The target was a DUF934 domain-containing protein from Alphaproteobacteria.

Target sequence: MIILKKNIEEKNIYRLVESVSKNKKEIANNSIFNLNDWNTFKKDIIKFKNVGIFINSDEKFDPSIEELESFQIIQINFQTFKDGRPFSIAKNLRKKKSFKNQIRASGHILPDQYSFLLRCGFDSVEIEKNNKGLWLKVLEMEPEEKYQPF

Starting binder, a minibinder: MSEEQKELLEYLKERYGGIAEEIEKYDDPEDREFAAESFRHSARTNLRLTKNPALRKVAAKFFGKELAKIESQ

All structures and binding effects here were predicted from computer models, not measured.

## Trial 1: E30K, S38M, S42Y

In the binder's third helix, Glu30 bonded to the target's Asn92 and Lys96, Ser38 lay against its Phe87 and Phe116, and Ser42 hydrogen-bonded to its Asp112. With these mutations, the binder was predicted to bind far more loosely and was discarded. No reliable docking emerged, so crowding by the tyrosine and repulsion between Lys30 and target Lys96 were only guesses at the cause.

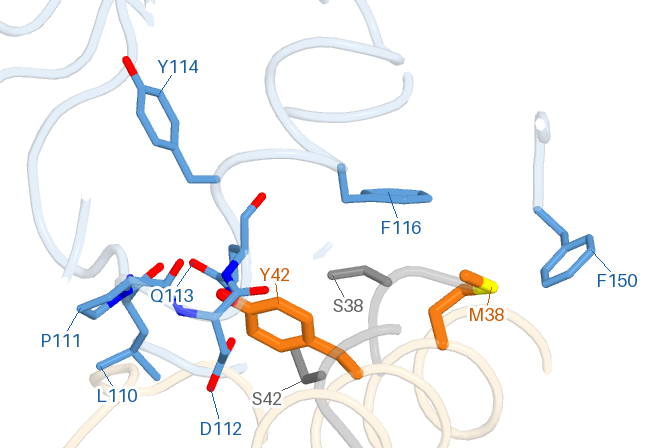
S42Y and S38M laid onto the earlier design's pose near target Asp112, Gln113 and Phe116, with old side chains gray, new ones orange and target residues blue. The close-ups each come from a single predicted structure, whose polar contacts are dashed; the text follows the consensus of the predictions, so the two can differ.

## Trial 2: E30N, E37W, S42K

Binder Glu30 and Ser42 changed again, along with Glu37, which rested on target Phe116. The variant was expected to lose much of its affinity and was dropped. Its placement was again uncertain, though a second large residue at position 42 hinted at limited room there.

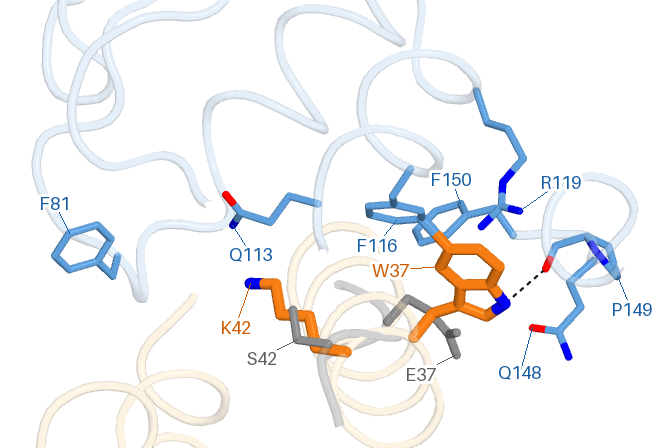
E37W and S42K near target Gln113, Phe116 and Phe150.

## Trial 3: D31Y, E37F, R44H

Binder Asp31 touched target Arg85 and hydrogen-bonded to Ser88, Glu37 met target Phe116, and Arg44 sat near the like-charged target Arg119. These mutations made for a much worse predicted binder and were not kept. Phe37 added contact with target Phe150, but Tyr31 reached only target Gly84, and His44 had no lasting partner. Losing a small acid suited to the target's arginine and serine may have outweighed the aromatic packing.

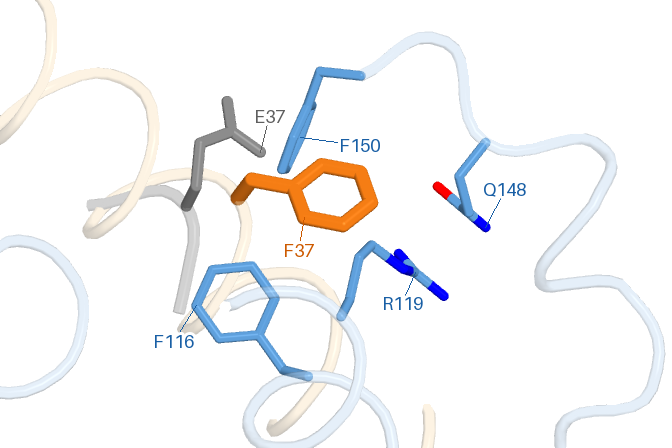
E37F near target Phe116 and Phe150.

## Trial 4: G17E, T45H

Binder Gly17, in a loop, hydrogen-bonded through its backbone to target Lys82. Thr45 sat against the target's Asp112, Val138 and Glu142, hydrogen-bonding to the last. The computed affinity trailed that of the parent sequence, which stayed. Glu17 kept the backbone bond, but His45 touched only target Glu142, suggesting that the ring fitted poorly where a compact side chain had been.

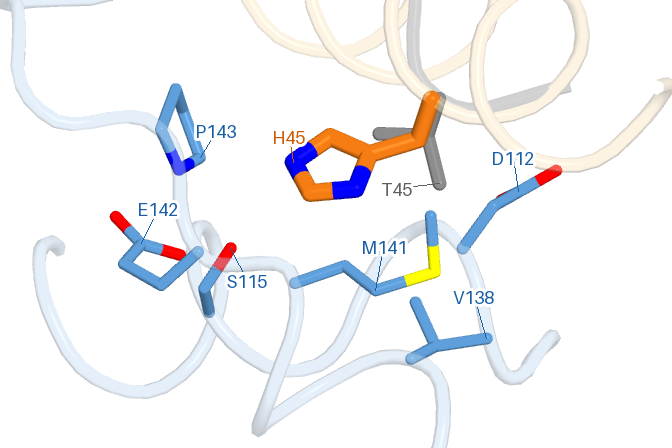
T45H near target Asp112, Val138 and Glu142.

## Trial 5: E30D, F34N, T45V

Binder Glu30 and Thr45 had the partners described above, while Phe34 lay across the target's Phe87, Ser88, Lys91 and Cys120. For predicted binding, the combination was beneficial, and it became the parent sequence.

Asp30 only grazed target Ser88. Asn34 stayed against the target's Phe87 and Lys91 and formed hydrogen bonds to Ser88 and Lys91. Val45 retained contact with target Asp112 and Val138. An amide plausibly suited that partly polar patch, and valine its nonpolar neighbour, but no mutation could be credited alone.

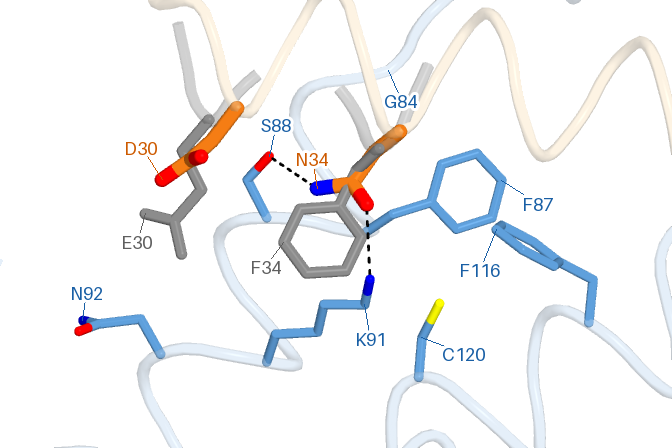
F34N and E30D near target Phe87, Ser88, Lys91 and Asn92.

## Trial 6: R15Q, L49M

Arg15, in the binder's first helix, leaned on target Phe81 and Leu110, and binder Leu49 touched the target's Leu134, Lys137 and Met141. This variant was predicted to bind much like the parent sequence, which was retained. Gln15 kept the same partners, so a positive charge seemed dispensable there. Met49 settled against target Lys137 and Val138, apparently a fair exchange of aliphatic contacts.

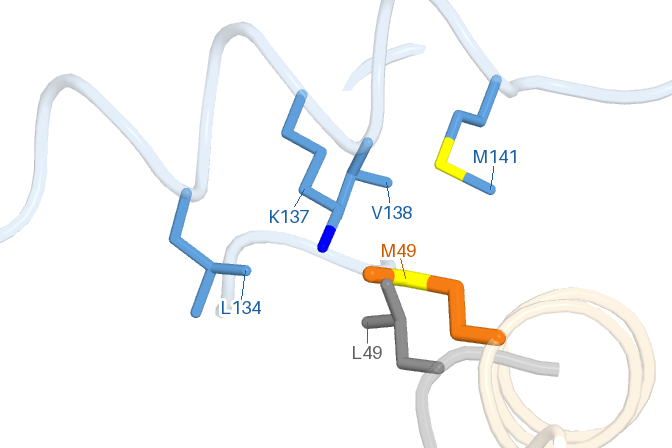
L49M near target Leu134, Lys137, Val138 and Met141.

## Trial 7: Y16W, S38K

Binder Tyr16 rested on target Leu110 and hydrogen-bonded to Asp112, while Ser38 faced target Phe87 and Phe116. The variant was expected to lose affinity heavily and was set aside. Trp16 touched target Leu110 and Gln113 but lost the hydrogen bond. Lys38 kept the aromatic partners, added target Gln113, and bonded to the backbone of target Phe81 and Asp83. Burying a charge beside phenylalanines may have cost more than those bonds repaid, and the missing tyrosine hydroxyl could also have mattered.

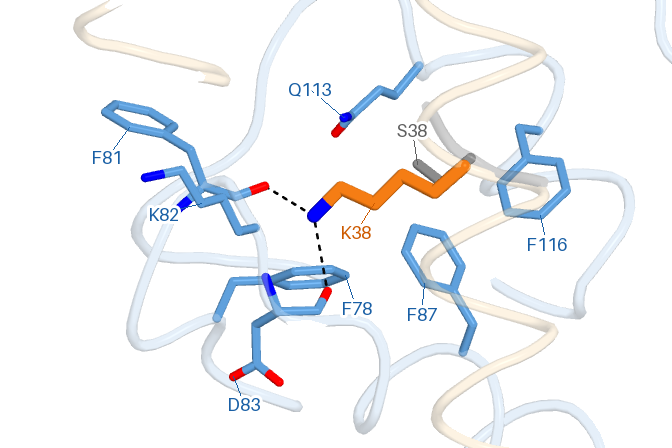
S38K near target Phe81, Asp83, Phe87 and Phe116.

## Trial 8: A35G, E37K, S38F

Binder Ala35 brushed target Lys82 and Gly84, Glu37 met target Phe116, and Ser38 met both Phe116 and Phe87. The mutations made for a worse modelled binder and were rejected. Phe38 contacted the target's Phe87, Gln113 and Phe116, but Lys37 approached the like-charged target Lys91, and binder Ser42 lost its bond to target Asp112. Repulsion, a rigid ring displacing its neighbours, or a helix loosened by Gly35 could each have contributed.

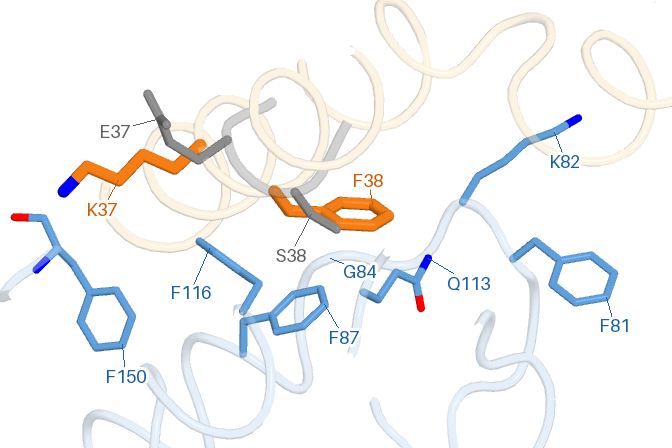
S38F and E37K near target Phe87, Gln113 and Phe116.

## Trial 9: R15E, Y16N, L49W

Binder Arg15 and Tyr16 covered the target's Phe81, Leu110 and Asp112, while Leu49 lay on its Leu134, Lys137 and Met141. Predicted affinity fell far below that of the parent sequence, which remained. Glu15 lost target Phe81, and Asn16 merely skimmed target Lys82. Trp49 added target Val138, but stripping contacts from the first helix probably hurt regardless.

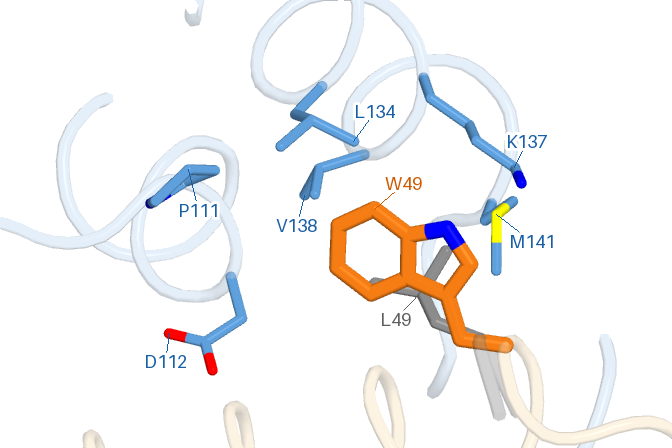
L49W near target Leu134, Lys137, Val138 and Met141.

## Trial 10: N34L, R44E

Binder Asn34 touched target Phe87 and hydrogen-bonded to Ser88 and Lys91, while Arg44 was near target Arg119. For predicted binding, the pair was inconsequential and was not adopted. Leu34 packed against the same target residues without hydrogen bonds, and Glu44 hardly reached target Lys146. Position 34 therefore seemed to accept a medium-sized side chain, whether polar or not.

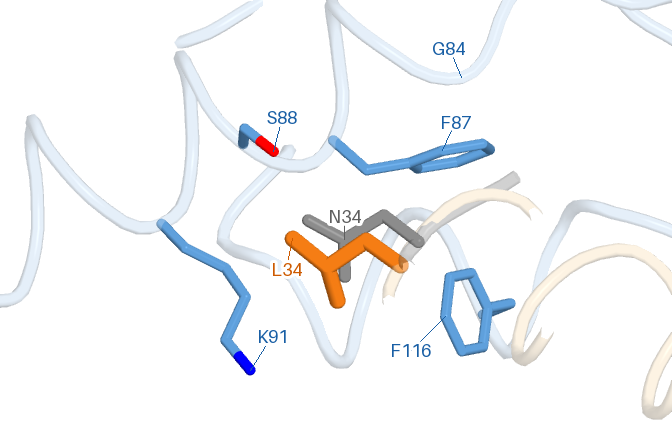
N34L near target Phe87, Ser88 and Lys91.

## Trial 11: S38M, S42A

Binder Ser38 still faced target Phe87 and Phe116, and Ser42 hydrogen-bonded to target Asp112. This variant was predicted to bind more tightly and took over as the parent sequence.

Met38 lay against the target's Phe87, Gln113 and Phe116, and Ala42 against its Asp112. Binder Tyr16 also gained packing on target Asp112 and a hydrogen bond to Gln113. Flexible, uncharged methionine probably filled the aromatic site better than serine, while alanine left room nearby, though neither was tested alone. S38M had also appeared in trial 1, so the loss there likely involved its companions.

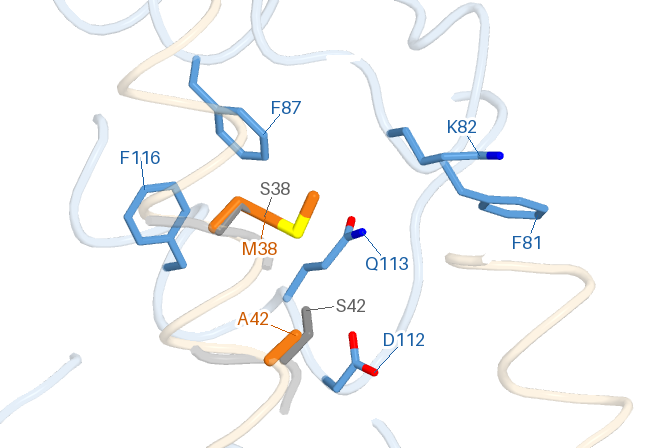
S38M and S42A near target Phe87, Asp112, Gln113 and Phe116.

## Trial 12: H41E, V45S

Binder His41 hydrogen-bonded to target Ser115 and touched Phe116, while Val45 met target Asp112 and Val138. The variant was expected to keep about the same affinity, so the parent sequence stood. Glu41 lay against target Ser115 and Phe116, near the like-charged Glu142, and Ser45 kept only target Asp112. Binder Asn46 gained packing on that aspartate, perhaps offsetting the losses.

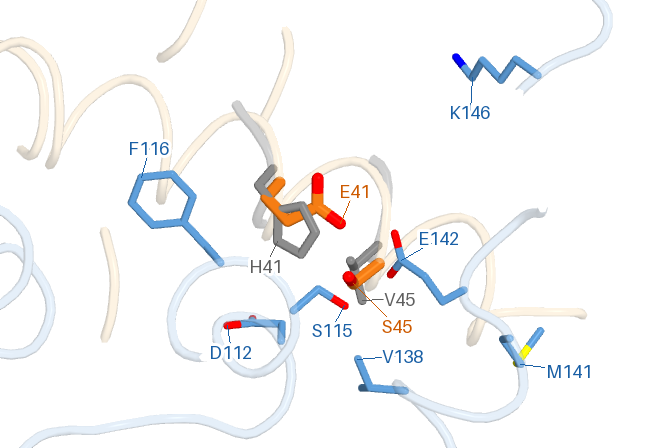
H41E and V45S near target Asp112, Ser115, Phe116 and Glu142.

## Trial 13: E3K, E24K, R56K

Glu3, Glu24 and Arg56, in the binder's first, second and fourth helices, had no persistent target partners. The mutations made for an essentially unchanged binder in the prediction and were not carried forward. The lysines stayed clear of the target too, which probably explained the indifference.

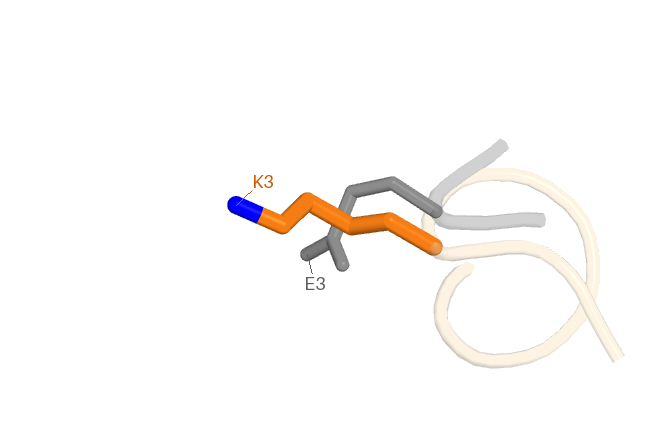
E3K, with no target residue close enough to be drawn.

## Trial 14: R15E, L49W

Binder Arg15 rested on target Phe81 and Leu110, and Leu49 now touched target Lys137 and Met141. The computed affinity trailed far behind that of the parent sequence, and the pair was discarded.

Glu15 kept its partners and Trp49 added target Leu134 and Val138. However, binder Tyr16 lost its bond to target Gln113, and Ala42 left target Asp112. The bulky ring may have shifted the binder, or the new acid may have been unwelcome near that aspartate. Either way, this pair from trial 9 did damage even without Y16N.

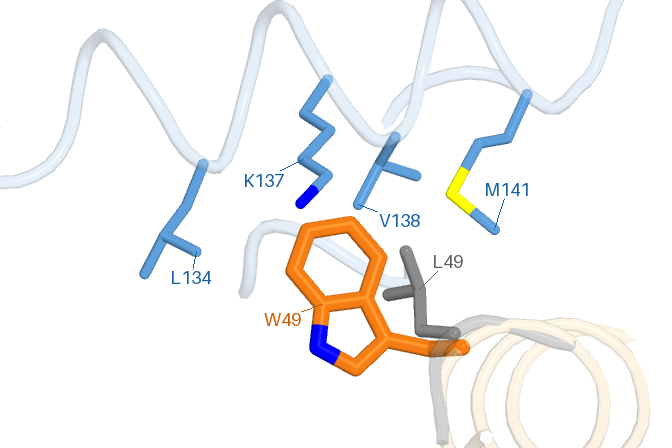
L49W beside target Leu134, Lys137, Val138 and Met141.

## Trial 15: R15K, Y16F

Binder Arg15 touched target Phe81 and Leu110, while Tyr16 packed on target Leu110 and Asp112 and hydrogen-bonded to Asp112 and Gln113. For predicted binding, these conservative mutations were harmful, and they were dropped. Lys15 preserved its contacts, whereas Phe16 held only target Leu110. Since position 15 had tolerated glutamine, the missing hydroxyl was the likelier cause.

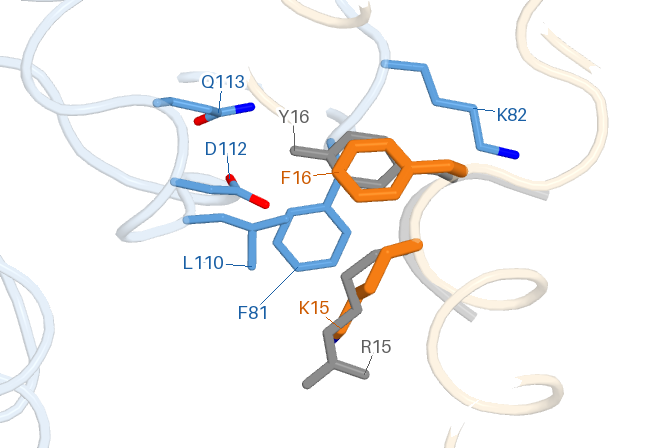
Y16F and R15K near target Phe81, Leu110, Asp112 and Gln113.

## Trial 16: E37L, R44D

Binder Glu37 formed a salt bridge with target Lys91 and touched Phe116, while Arg44 just brushed target Glu145 and Lys146. The variant was predicted to bind about as well as the parent sequence, which stayed. Leu37 kept target Phe116 and Asp44 had no stable contact. Nonpolar packing may have compensated for the salt bridge, and position 44 again looked peripheral.

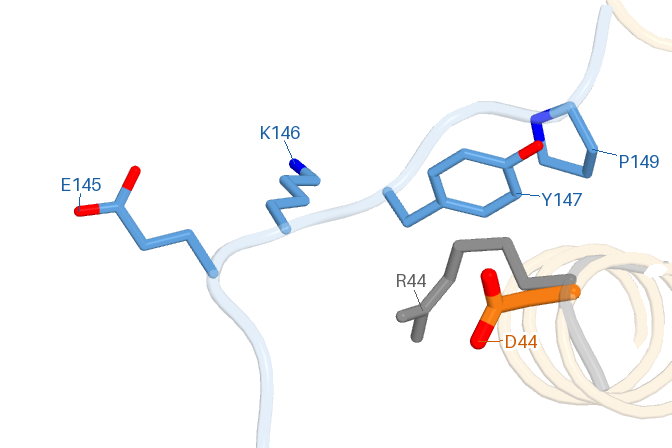
R44D near target Glu145 and Lys146.

## Trial 17: D30Q, D31T, A42N

Binder Asp30 grazed target Ser88, Asp31 touched target Arg85 and hydrogen-bonded to Ser88, and Ala42 sat against target Asp112. The variant was expected to lose a great deal of affinity and was rejected.

The new residues kept the same partners, but binder Tyr16 and Met38 both lost their hold on target Gln113, and Tyr16 stopped packing on Asp112. Asn42 may have crowded that region, consistent with the other enlargements there. Removing negative charge near target Arg85 could also have contributed.

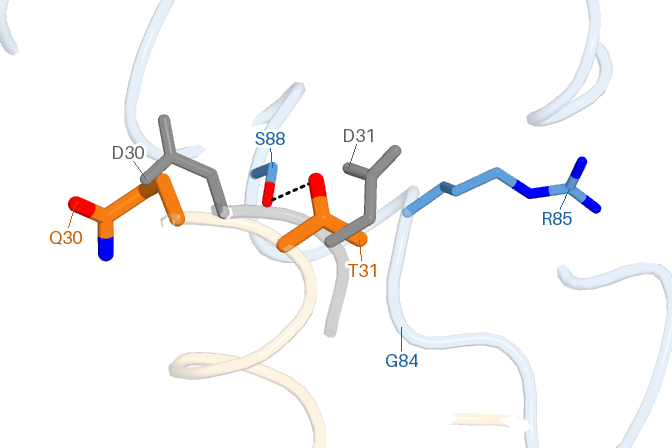
D31T and D30Q near target Gly84, Arg85 and Ser88.

## The overall best design

The best design came from trial 11 and carried E30D, F34N, S38M, S42A and T45V. It was predicted to bind far better than the starting binder, with a confidently modelled interface.

Final sequence: MSEEQKELLEYLKERYGGIAEEIEKYDDPDDRENAAEMFRHAARVNLRLTKNPALRKVAAKFFGKELAKIESQ

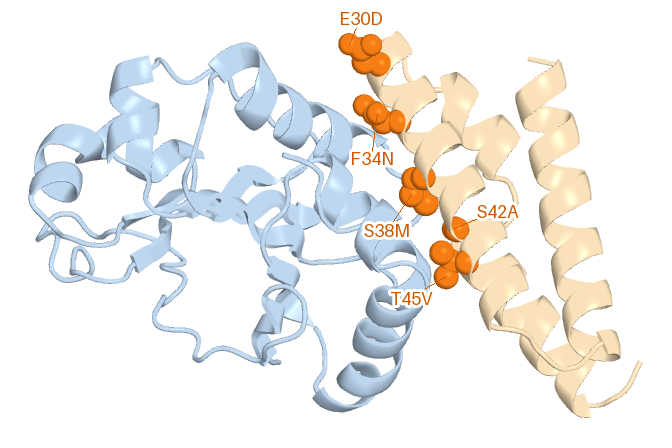
The whole final complex, with the target pale blue, the binder pale orange and side chains that differ from the start as orange spheres.

The predictions favored a binder whose third helix placed a flexible nonpolar residue at 38 against target Phe87 and Phe116, a very small one at 42 against target Asp112, and a compact one at 45. In the first helix, they favored Tyr16, with its hydroxyl bonding to target Asp112 and Gln113. The best design also had aspartates at 30 and 31 near target Ser88, asparagine at 34 and leucine at 49, although leucine at 34 and methionine at 49 looked acceptable. Binder positions 3, 24, 44 and 56 appeared permissive.

Because mutations always came in groups, the warnings were tentative. The predictions disfavored anything larger than serine at 42, lysine or phenylalanine at 38, histidine at 45, aromatics or lysine at 37, replacing Tyr16 or Asp31, and combining Glu15 with Trp49.